# Nanobody variants against a peptidase S24/S26A/S26B/S26C domain-containing protein

The target was a peptidase S24/S26A/S26B/S26C domain-containing protein from Cyanobacteriota.

Target sequence: MKIKALNIKAGDRIVAYCNNKMQICTVKRILETNQSNVTLSVFTSEHYRSSVLRIIRFQWDALVDLAS

Starting nanobody (numbered sequentially, not by an antibody scheme): EVQLLESGGGEVQPGGSLRLSCAASGFTLSGYFTSWYRQAPGKQREWVSTISFSGTTDYAESVKGRFTISRDNAKNTLYLQMSSLRAEDTAVYYCAKLDFSGPSSSEATPSWGQGTLVTVKP

The two are predicted to dock like this:
């Protein structure tokens, strides 16, 4: 299932390109939302400890795959 | 030219406090996501805290409740207030400016300062 980036919520599991690969990430926090972008902090599925965080920005209307 | 200059590091006893500063030049801090990272001897550099350009903050779980990120826009300076310091907080602390470059999505790319050493004595 795909959603627009502006509809991503904390706790969602999304498929995103980070750390040089497409992978399942769990959304920790929505850091910024504006007219152009949504920026969020995530955990990767291979490193779900809180100290292993990545910061990802999407265009607000980018279609993002939800993982189950 | 973008420059980030960290200061305020030093030796402290467990339970102590320090305030780190990062003076930025060549850009306006409030226009960017800015962060603190740290690197302990022999380990990978790890994220500590971020402040967005609108002021939203986030923290690594290991420091939440003990560290506070802030900025003073008039001084173009980023701060990290550290309290209840522990031996595991010993590291070189880096200020970072985060950039994003992808068309529809991108991971943040940090630009680093030179670092300031924090040592928590056993």
């Amino acid at each position: 299932m795909k959603i627009k980036a502006l509809n991503i919520k904390a706790g969602d599991r999304i498929v995103a390109y980070c750390n040089n690969k497409m992978q399942i990430c769990t959304v920790k926090r929505i850091l910024e939302t504006n007219q152009s972008n949504v920026t969020l902090s995530v955990f990767t599925s291979e490193h779900y400890r809180s100290s292993v965080l990545r910061i990802i920005r999407f265009q607000w209307d980018a279609l993002v795959d939800l993982a189950s | 030219e973008v420059q980030l200059l960290e200061s305020g590091g030093g030796e402290v006893q467990p339970g102590g406090s320090l305030r780190l500063s990062c003076a930025a030049s060549g850009f306006t801090l409030s226009g960017y996501f800015t962060s603190w990272y740290r690197q302990a001897p022999g380990k990978q550099r790890e994220w500590v805290s971020t402040i967005s350009f609108s002021g939203t903050t986030d923290y690594a779980e290991s420091v939440k409740g003990r560290f506070t990120i802030s900025r003073d826009n008039a001084k173009n300076t980023l701060y990290l207030q550290m309290s209840s310091l522990r031996a595991e907080d010993t590291a070189v602390y880096y200020c970072a400016k985060l950039d994003f470059s992808g068309p529809s999505s991108s991971e943040a790319t940090p630009s680093w300062g030179q670092g300031t050493l924090v040592t928590v004595k056993p």

All structures, and all verdicts on whether a mutation strengthened, weakened or maintained binding, were computed rather than measured.

## CDR2 and the CDR3 backbone pairing

Phe53Thr/Ser104Arg was predicted to bind better than the start and became the incumbent. In CDR2, Thr53 replaced a ring lying against target Glu32 with a hydrogen bond to it, although binder Ser52 and Ser54 lost theirs. In CDR3, Arg104 kept the backbone pairing with target Gln59 and added a second hydrogen bond to it, contact with Ala62 and a salt bridge to Asp61. Both side chains plausibly suited their acidic neighbours, but neither was tested alone.

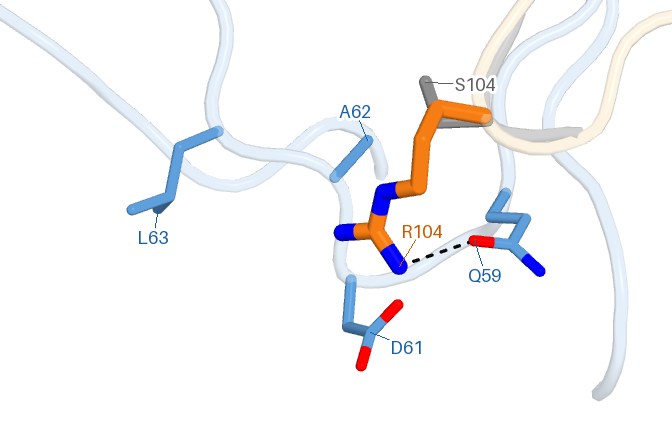
Ser104Arg, with the old side chain in gray, the new one in orange, and target Gln59, Asp61, Ala62 and Leu63 in blue. Throughout, dashed lines are the polar contacts of just the one model drawn; a bond that most other predictions lack is treated as absent in the text.

For Ser35Val/Glu107Asn, the predicted effect was strongly negative. CDR1 position 35 only grazed target Ile55 either way. CDR3 Glu107 had formed a salt bridge with target Arg54, bonded to the Asn19 backbone and touched Cys18, whereas the shorter, neutral asparagine just rested against Tyr17. Binder Arg104 and Ala108 also lost their backbone bonds, suggesting that the glutamate anchored the loop.

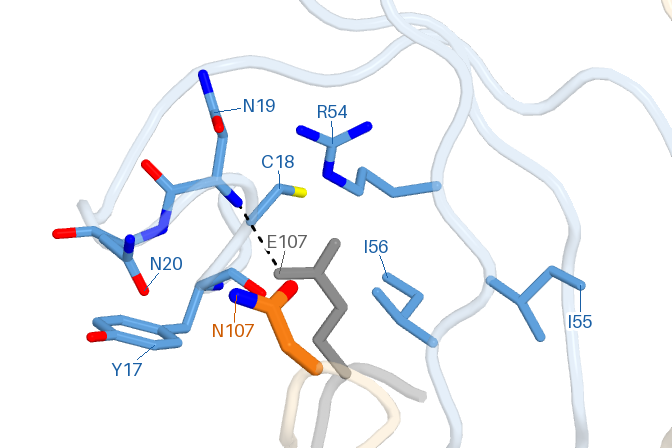
Glu107Asn near target Tyr17, Cys18, Asn19 and Arg54.

Ser106Ala, in CDR3, was predicted to bind worse than the incumbent. Both residues made the same backbone-to-backbone hydrogen bond with target Arg57, so the contacts did not explain the cost of removing the hydroxyl.

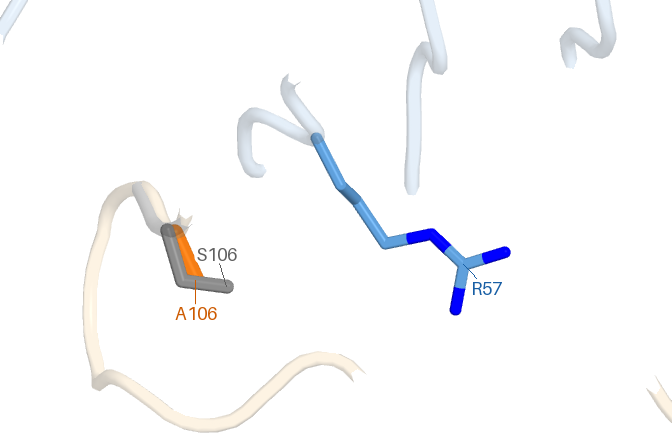
Ser106Ala beside target Arg57.

Ser52His/Ser105Trp had a large negative predicted effect. CDR2 Ser52 had brushed target Leu31, and CDR3 Ser105 had sat against target Phe58. With rings at both positions, the nanobody could not be placed reliably. Crowding at either site was a possible cause.

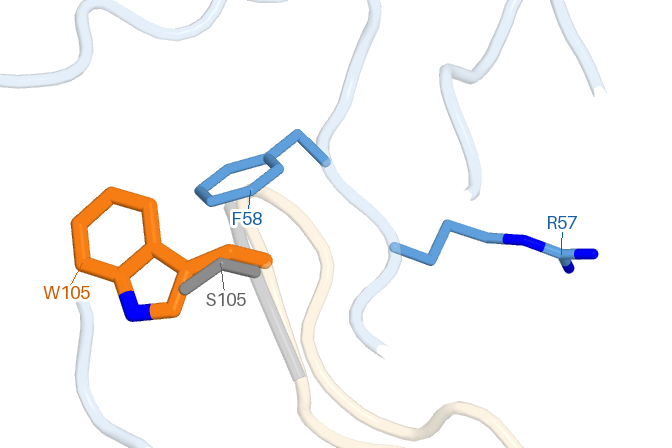
Ser105Trp with target Arg57 and Phe58.

## The strand surface around target Leu31 and Ile55

With Phe33Lys in CDR1, the nanobody was predicted to bind far worse. The phenylalanine had covered target Leu31, Glu32 and Thr39, and the lysine variant gave no dependable complex. Despite the nearby glutamate, this spot appeared to need a nonpolar side chain.

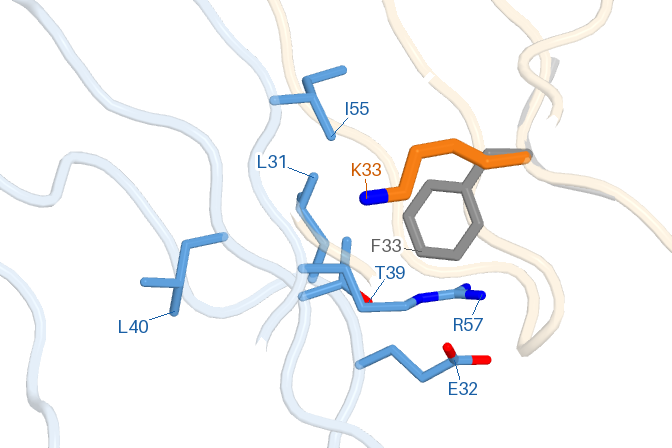
Phe33Lys laid onto the earlier design's pose, near target Leu31, Glu32 and Thr39.

The predicted effect of Ser35Val/Phe100Ser was strongly negative, and the binding mode became uncertain. CDR3 Phe100 had spanned target Thr39, Ile55 and Arg57, a surface that serine is too small to cover. That loss was a likely cause, though Ser35Val was never tested separately and may have contributed.

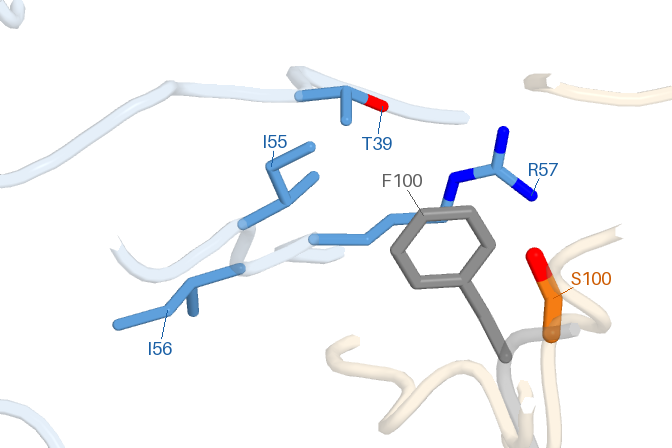
Phe100Ser laid onto the earlier design's pose, near target Thr39, Ile55 and Arg57.

Thr56Phe/Ser105Ile was predicted to bind worse. CDR2 Phe56 retained contact with target Leu31 and reached Arg29, while Ile105 stayed against target Phe58. Binder Asp58 gained a salt bridge to target Arg29 but lost its packing against Lys28. The ring may have disturbed its neighbours, but the cost could not be assigned to either mutation.

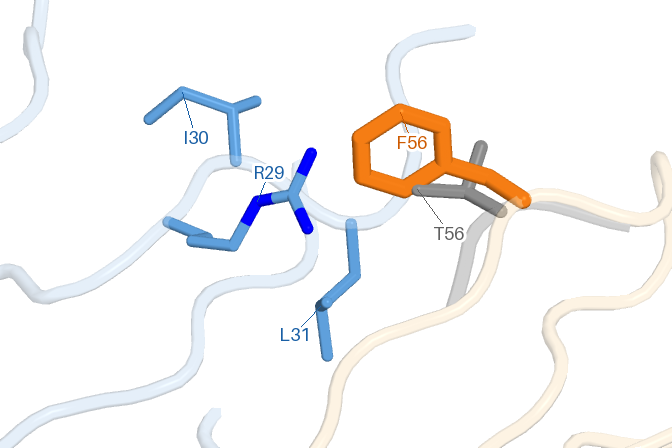
Thr56Phe beside target Arg29, Ile30 and Leu31.

Asp58Trp/Ala108Ile was predicted to bind much worse, and no trustworthy arrangement emerged. CDR2 Asp58 had lain against target Lys28, Arg29 and Leu31, with a salt bridge to Lys28 and a hydrogen bond to Ser41. CDR3 Ala108 had fitted against target Ile55 and paired with its backbone. Lost charge, added bulk or both could have been responsible.

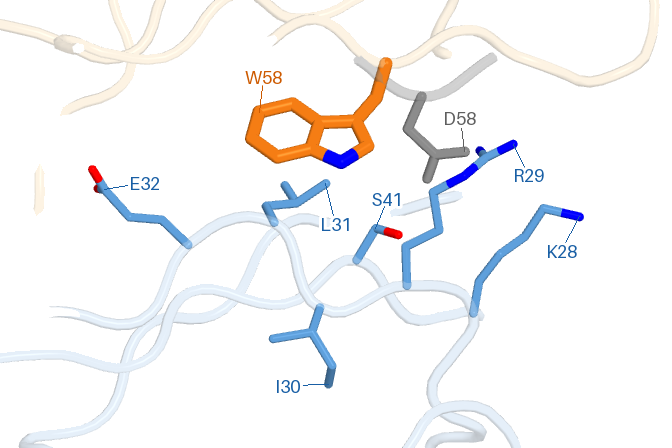
Asp58Trp among target Lys28, Arg29, Leu31 and Ser41.

For Phe33Trp/Asp58Ala, the predicted effect was large and negative. Trp33 met the same target residues as phenylalanine, but Ala58 gave up the bonds to target Lys28 and Ser41. Binder residues 52, 54 and 56 gained hydrogen bonds to target Glu32, while Thr57 lost its backbone bond to target Arg29 and other CDR2 packing loosened. This pointed to the missing aspartate without clearing the tryptophan.

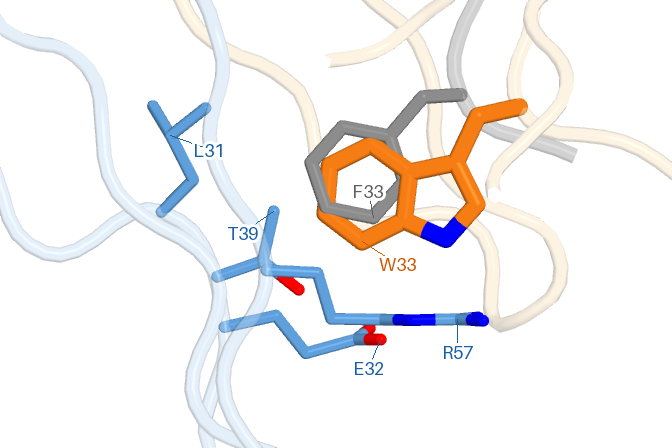
Phe33Trp with target Leu31, Glu32 and Thr39.

Phe100Trp was predicted to bind worse. The larger ring kept the contacts with target Thr39, Ile55 and Arg57 and added Ile56, and framework Trp47 reached target Ile55. The extra contacts brought no benefit and left the decline unexplained.

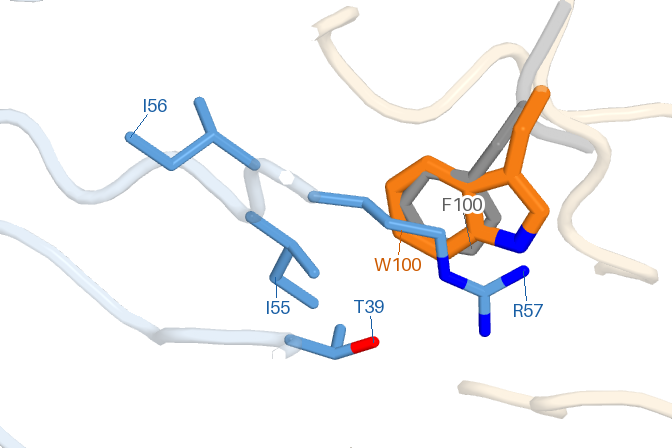
Phe100Trp with target Thr39, Ile55, Ile56 and Arg57.

## CDR3 near target Tyr17 and Gln59, and the CDR2 contacts

Pro103Ser/Ser105Gln had a positive predicted effect and became the incumbent. Position 103 remained at the fringe of target Gln59. Gln105 kept the contact with target Phe58 and extended to Tyr17, lying against it and hydrogen bonding to its backbone, while binder Glu107 gained contact with target Ile56. Glutamine's reach was a plausible reason, although removing the proline may also have relaxed the loop.

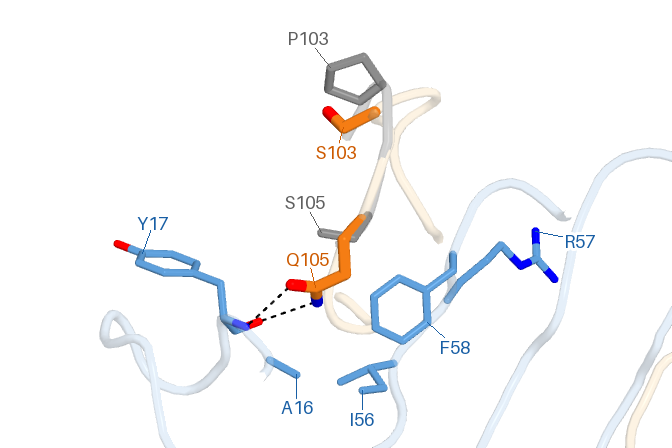
Pro103Ser/Ser105Gln with target Ala16, Tyr17 and Phe58.

Asp58Lys/Glu107Ile was predicted to bind far worse, with no credible placement on the target. It removed the acidic partners of both target Lys28 and Arg54, and put a positive charge where Lys28 would probably repel it.

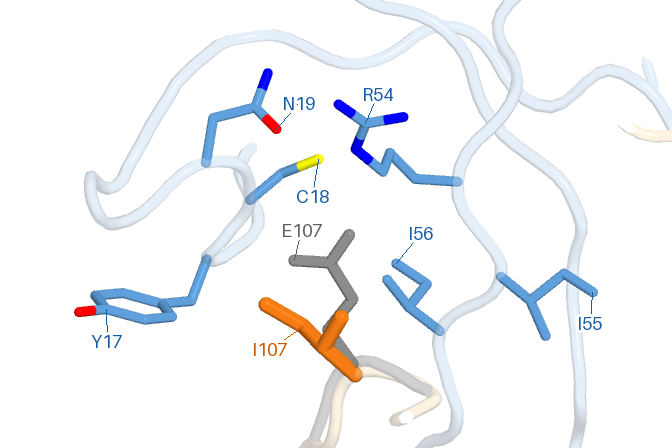
Glu107Ile near target Cys18, Asn19 and Arg54.

Thr50Ile/Arg104Tyr left predicted binding about the same and was not kept. CDR2 Ile50 touched target Leu31 as well as Ile55. Tyr104 preserved the backbone pairing with target Gln59 and the Ala62 contact, and bonded to the Leu63 backbone. Arg104's salt bridge was already absent from the incumbent's model, consistent with its charge being dispensable.

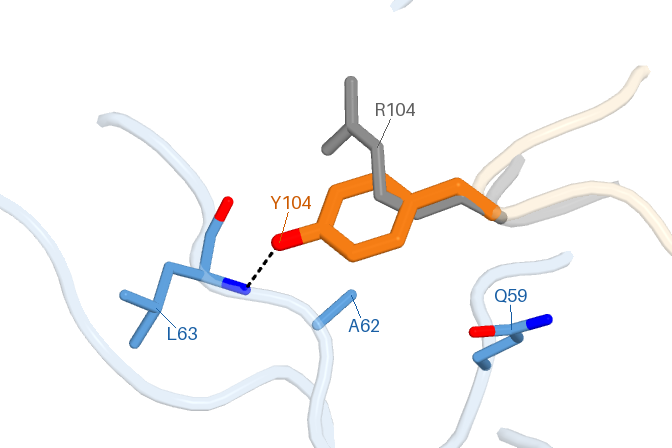
Arg104Tyr beside target Gln59, Ala62 and Leu63.

The predicted effect of Thr53Ser was neutral, so Thr53 stayed. Either residue hydrogen bonded to target Glu32, suggesting that the methyl group mattered little. New hydrogen bonds from neighbouring CDR2 residues to target Leu31 and Glu32 gave no net advantage.

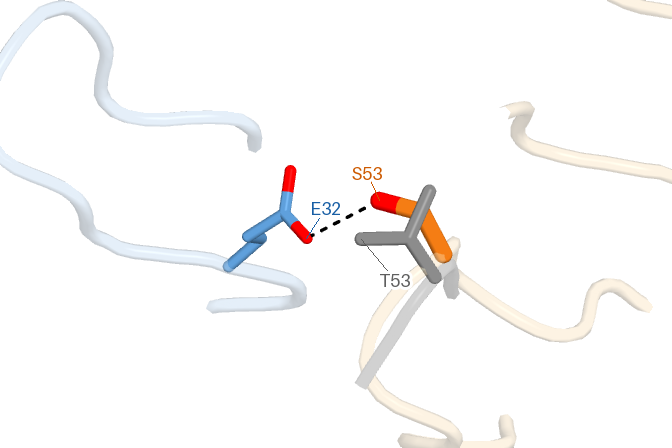
Thr53Ser beside target Glu32.

Gly102Leu/Ser103Thr was predicted to bind about as well as the incumbent, which stood. Position 102 bonded to target Gln59 through its backbone before and after, and position 103 hardly met the target. This probably explained why larger side chains were tolerated in this part of CDR3.

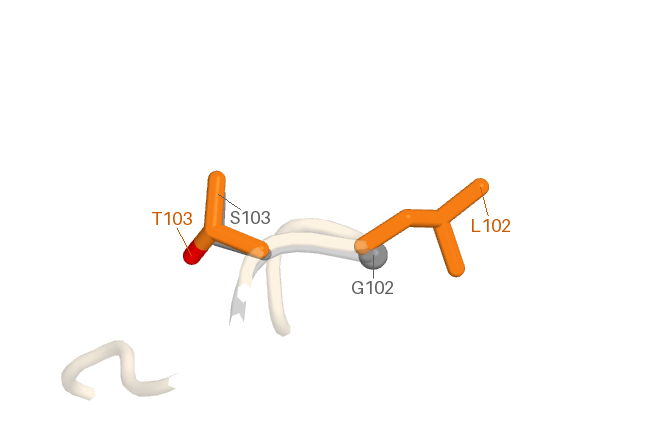
Gly102Leu/Ser103Thr, with no target residue close enough to be drawn.

Thr56Ile/Phe100Trp made no appreciable difference to predicted binding and was dropped. Ile56 lay against target Leu31 as threonine had, Trp100 again added target Ile56, and binder Thr53 lost its bond to target Glu32. Since Phe100Trp alone had been unfavorable, the more hydrophobic residue 56 may have compensated, but the incumbent had also changed in between.

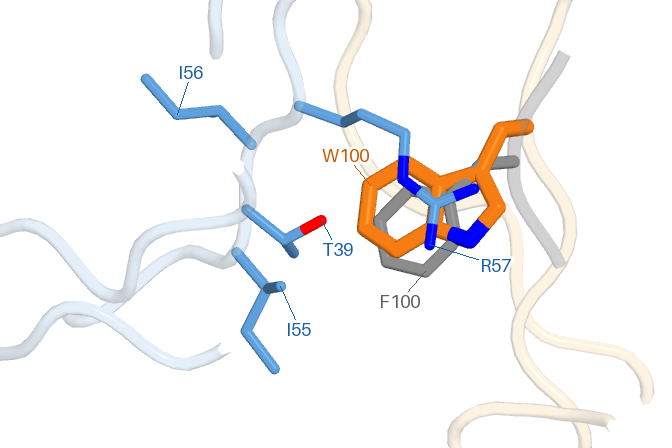
Phe100Trp near target Thr39, Ile55, Ile56 and Arg57.

Leu98Phe/Ser106Thr, both in CDR3, had a negative predicted effect. Phe98 made fuller contact with target Ile55, while binder Thr50 lost its own and binder Lys64 came close to the like-charged target Lys28. Thr106 kept the backbone bond to target Arg57. The ring may have shifted the interface, although replacing Ser106 had been costly before.

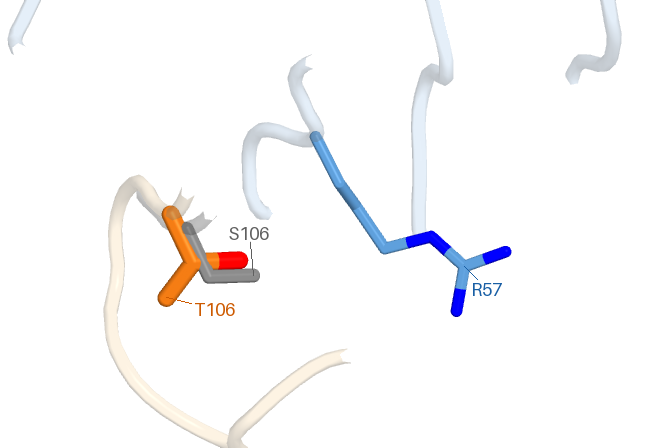
Ser106Thr beside target Arg57.

With Gln105Phe, predicted binding was essentially unchanged, and glutamine was retained. The ring gave up the hydrogen bond to target Tyr17 but covered Ala16 and Ile56 in addition to Tyr17 and Phe58. Broader nonpolar contact seemed to balance the lost bond.

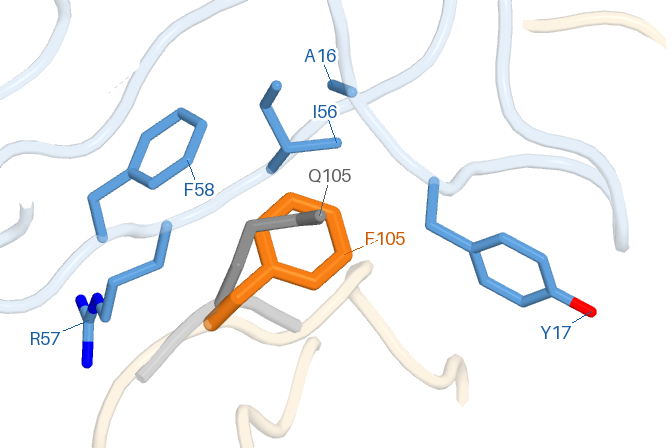
Gln105Phe among target Ala16, Tyr17, Ile56 and Phe58.

## CDR1 beside target Leu31 and Glu32

Phe33Leu was predicted to bind better and became the incumbent. Leucine still met target Leu31 and Thr39 but no longer pressed on Glu32. Binder Ser52 settled against target Leu31 and bonded to its backbone, and Thr53 gained packing against target Glu32. A smaller hydrophobic residue may have let CDR2 sit closer.

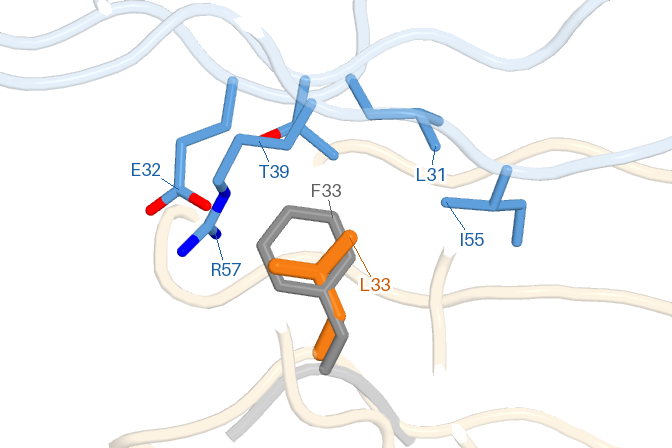
Phe33Leu with target Leu31, Glu32 and Thr39.

## The whole interface

The best design overall carried Phe33Leu/Phe53Thr/Pro103Ser/Ser104Arg/Ser105Gln. It was predicted to bind far better than the start, with a confidently modelled interface.

Final sequence: EVQLLESGGGEVQPGGSLRLSCAASGFTLSGYLTSWYRQAPGKQREWVSTISTSGTTDYAESVKGRFTISRDNAKNTLYLQMSSLRAEDTAVYYCAKLDFSGSRQSEATPSWGQGTLVTVKP

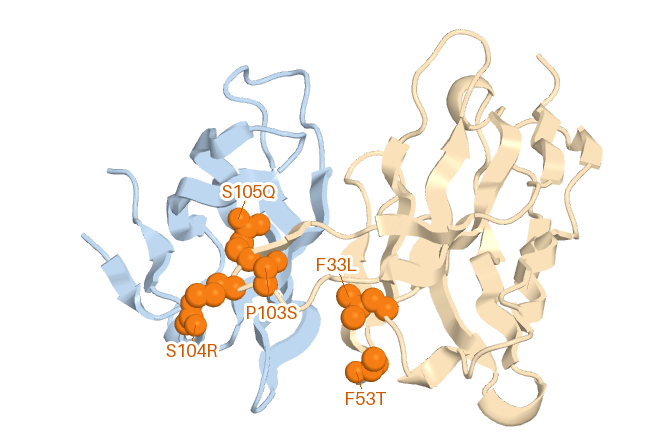
The final complex, with the target in pale blue, the binder in pale orange and the side chains that differ from the start as orange spheres.

The predictions favored hydrophobic cover for target Leu31, Thr39 and Ile55. Leucine was the best residue tried at binder position 33, and phenylalanine outperformed tryptophan at 100 in the direct comparison. They also favored Asp58 and Glu107 opposite target Lys28 and Arg54. Every variant lacking either acid fared far worse, although each carried two mutations.

In the models, CDR3 residues 104, 106 and 108 paired with the backbone of target Gln59, Arg57 and Ile55, with serine preferred at 106. Serine or threonine suited binder position 53, beside target Glu32, and glutamine or phenylalanine at 105 reached target Tyr17. Binder positions 102 to 104 tolerated varied side chains.

The predictions argued against lysine at 33, alanine at 106 and removing either acid. On the weaker evidence of paired mutations, they also discouraged serine at 100, valine at 35 and added bulk at 52, 98 or 108.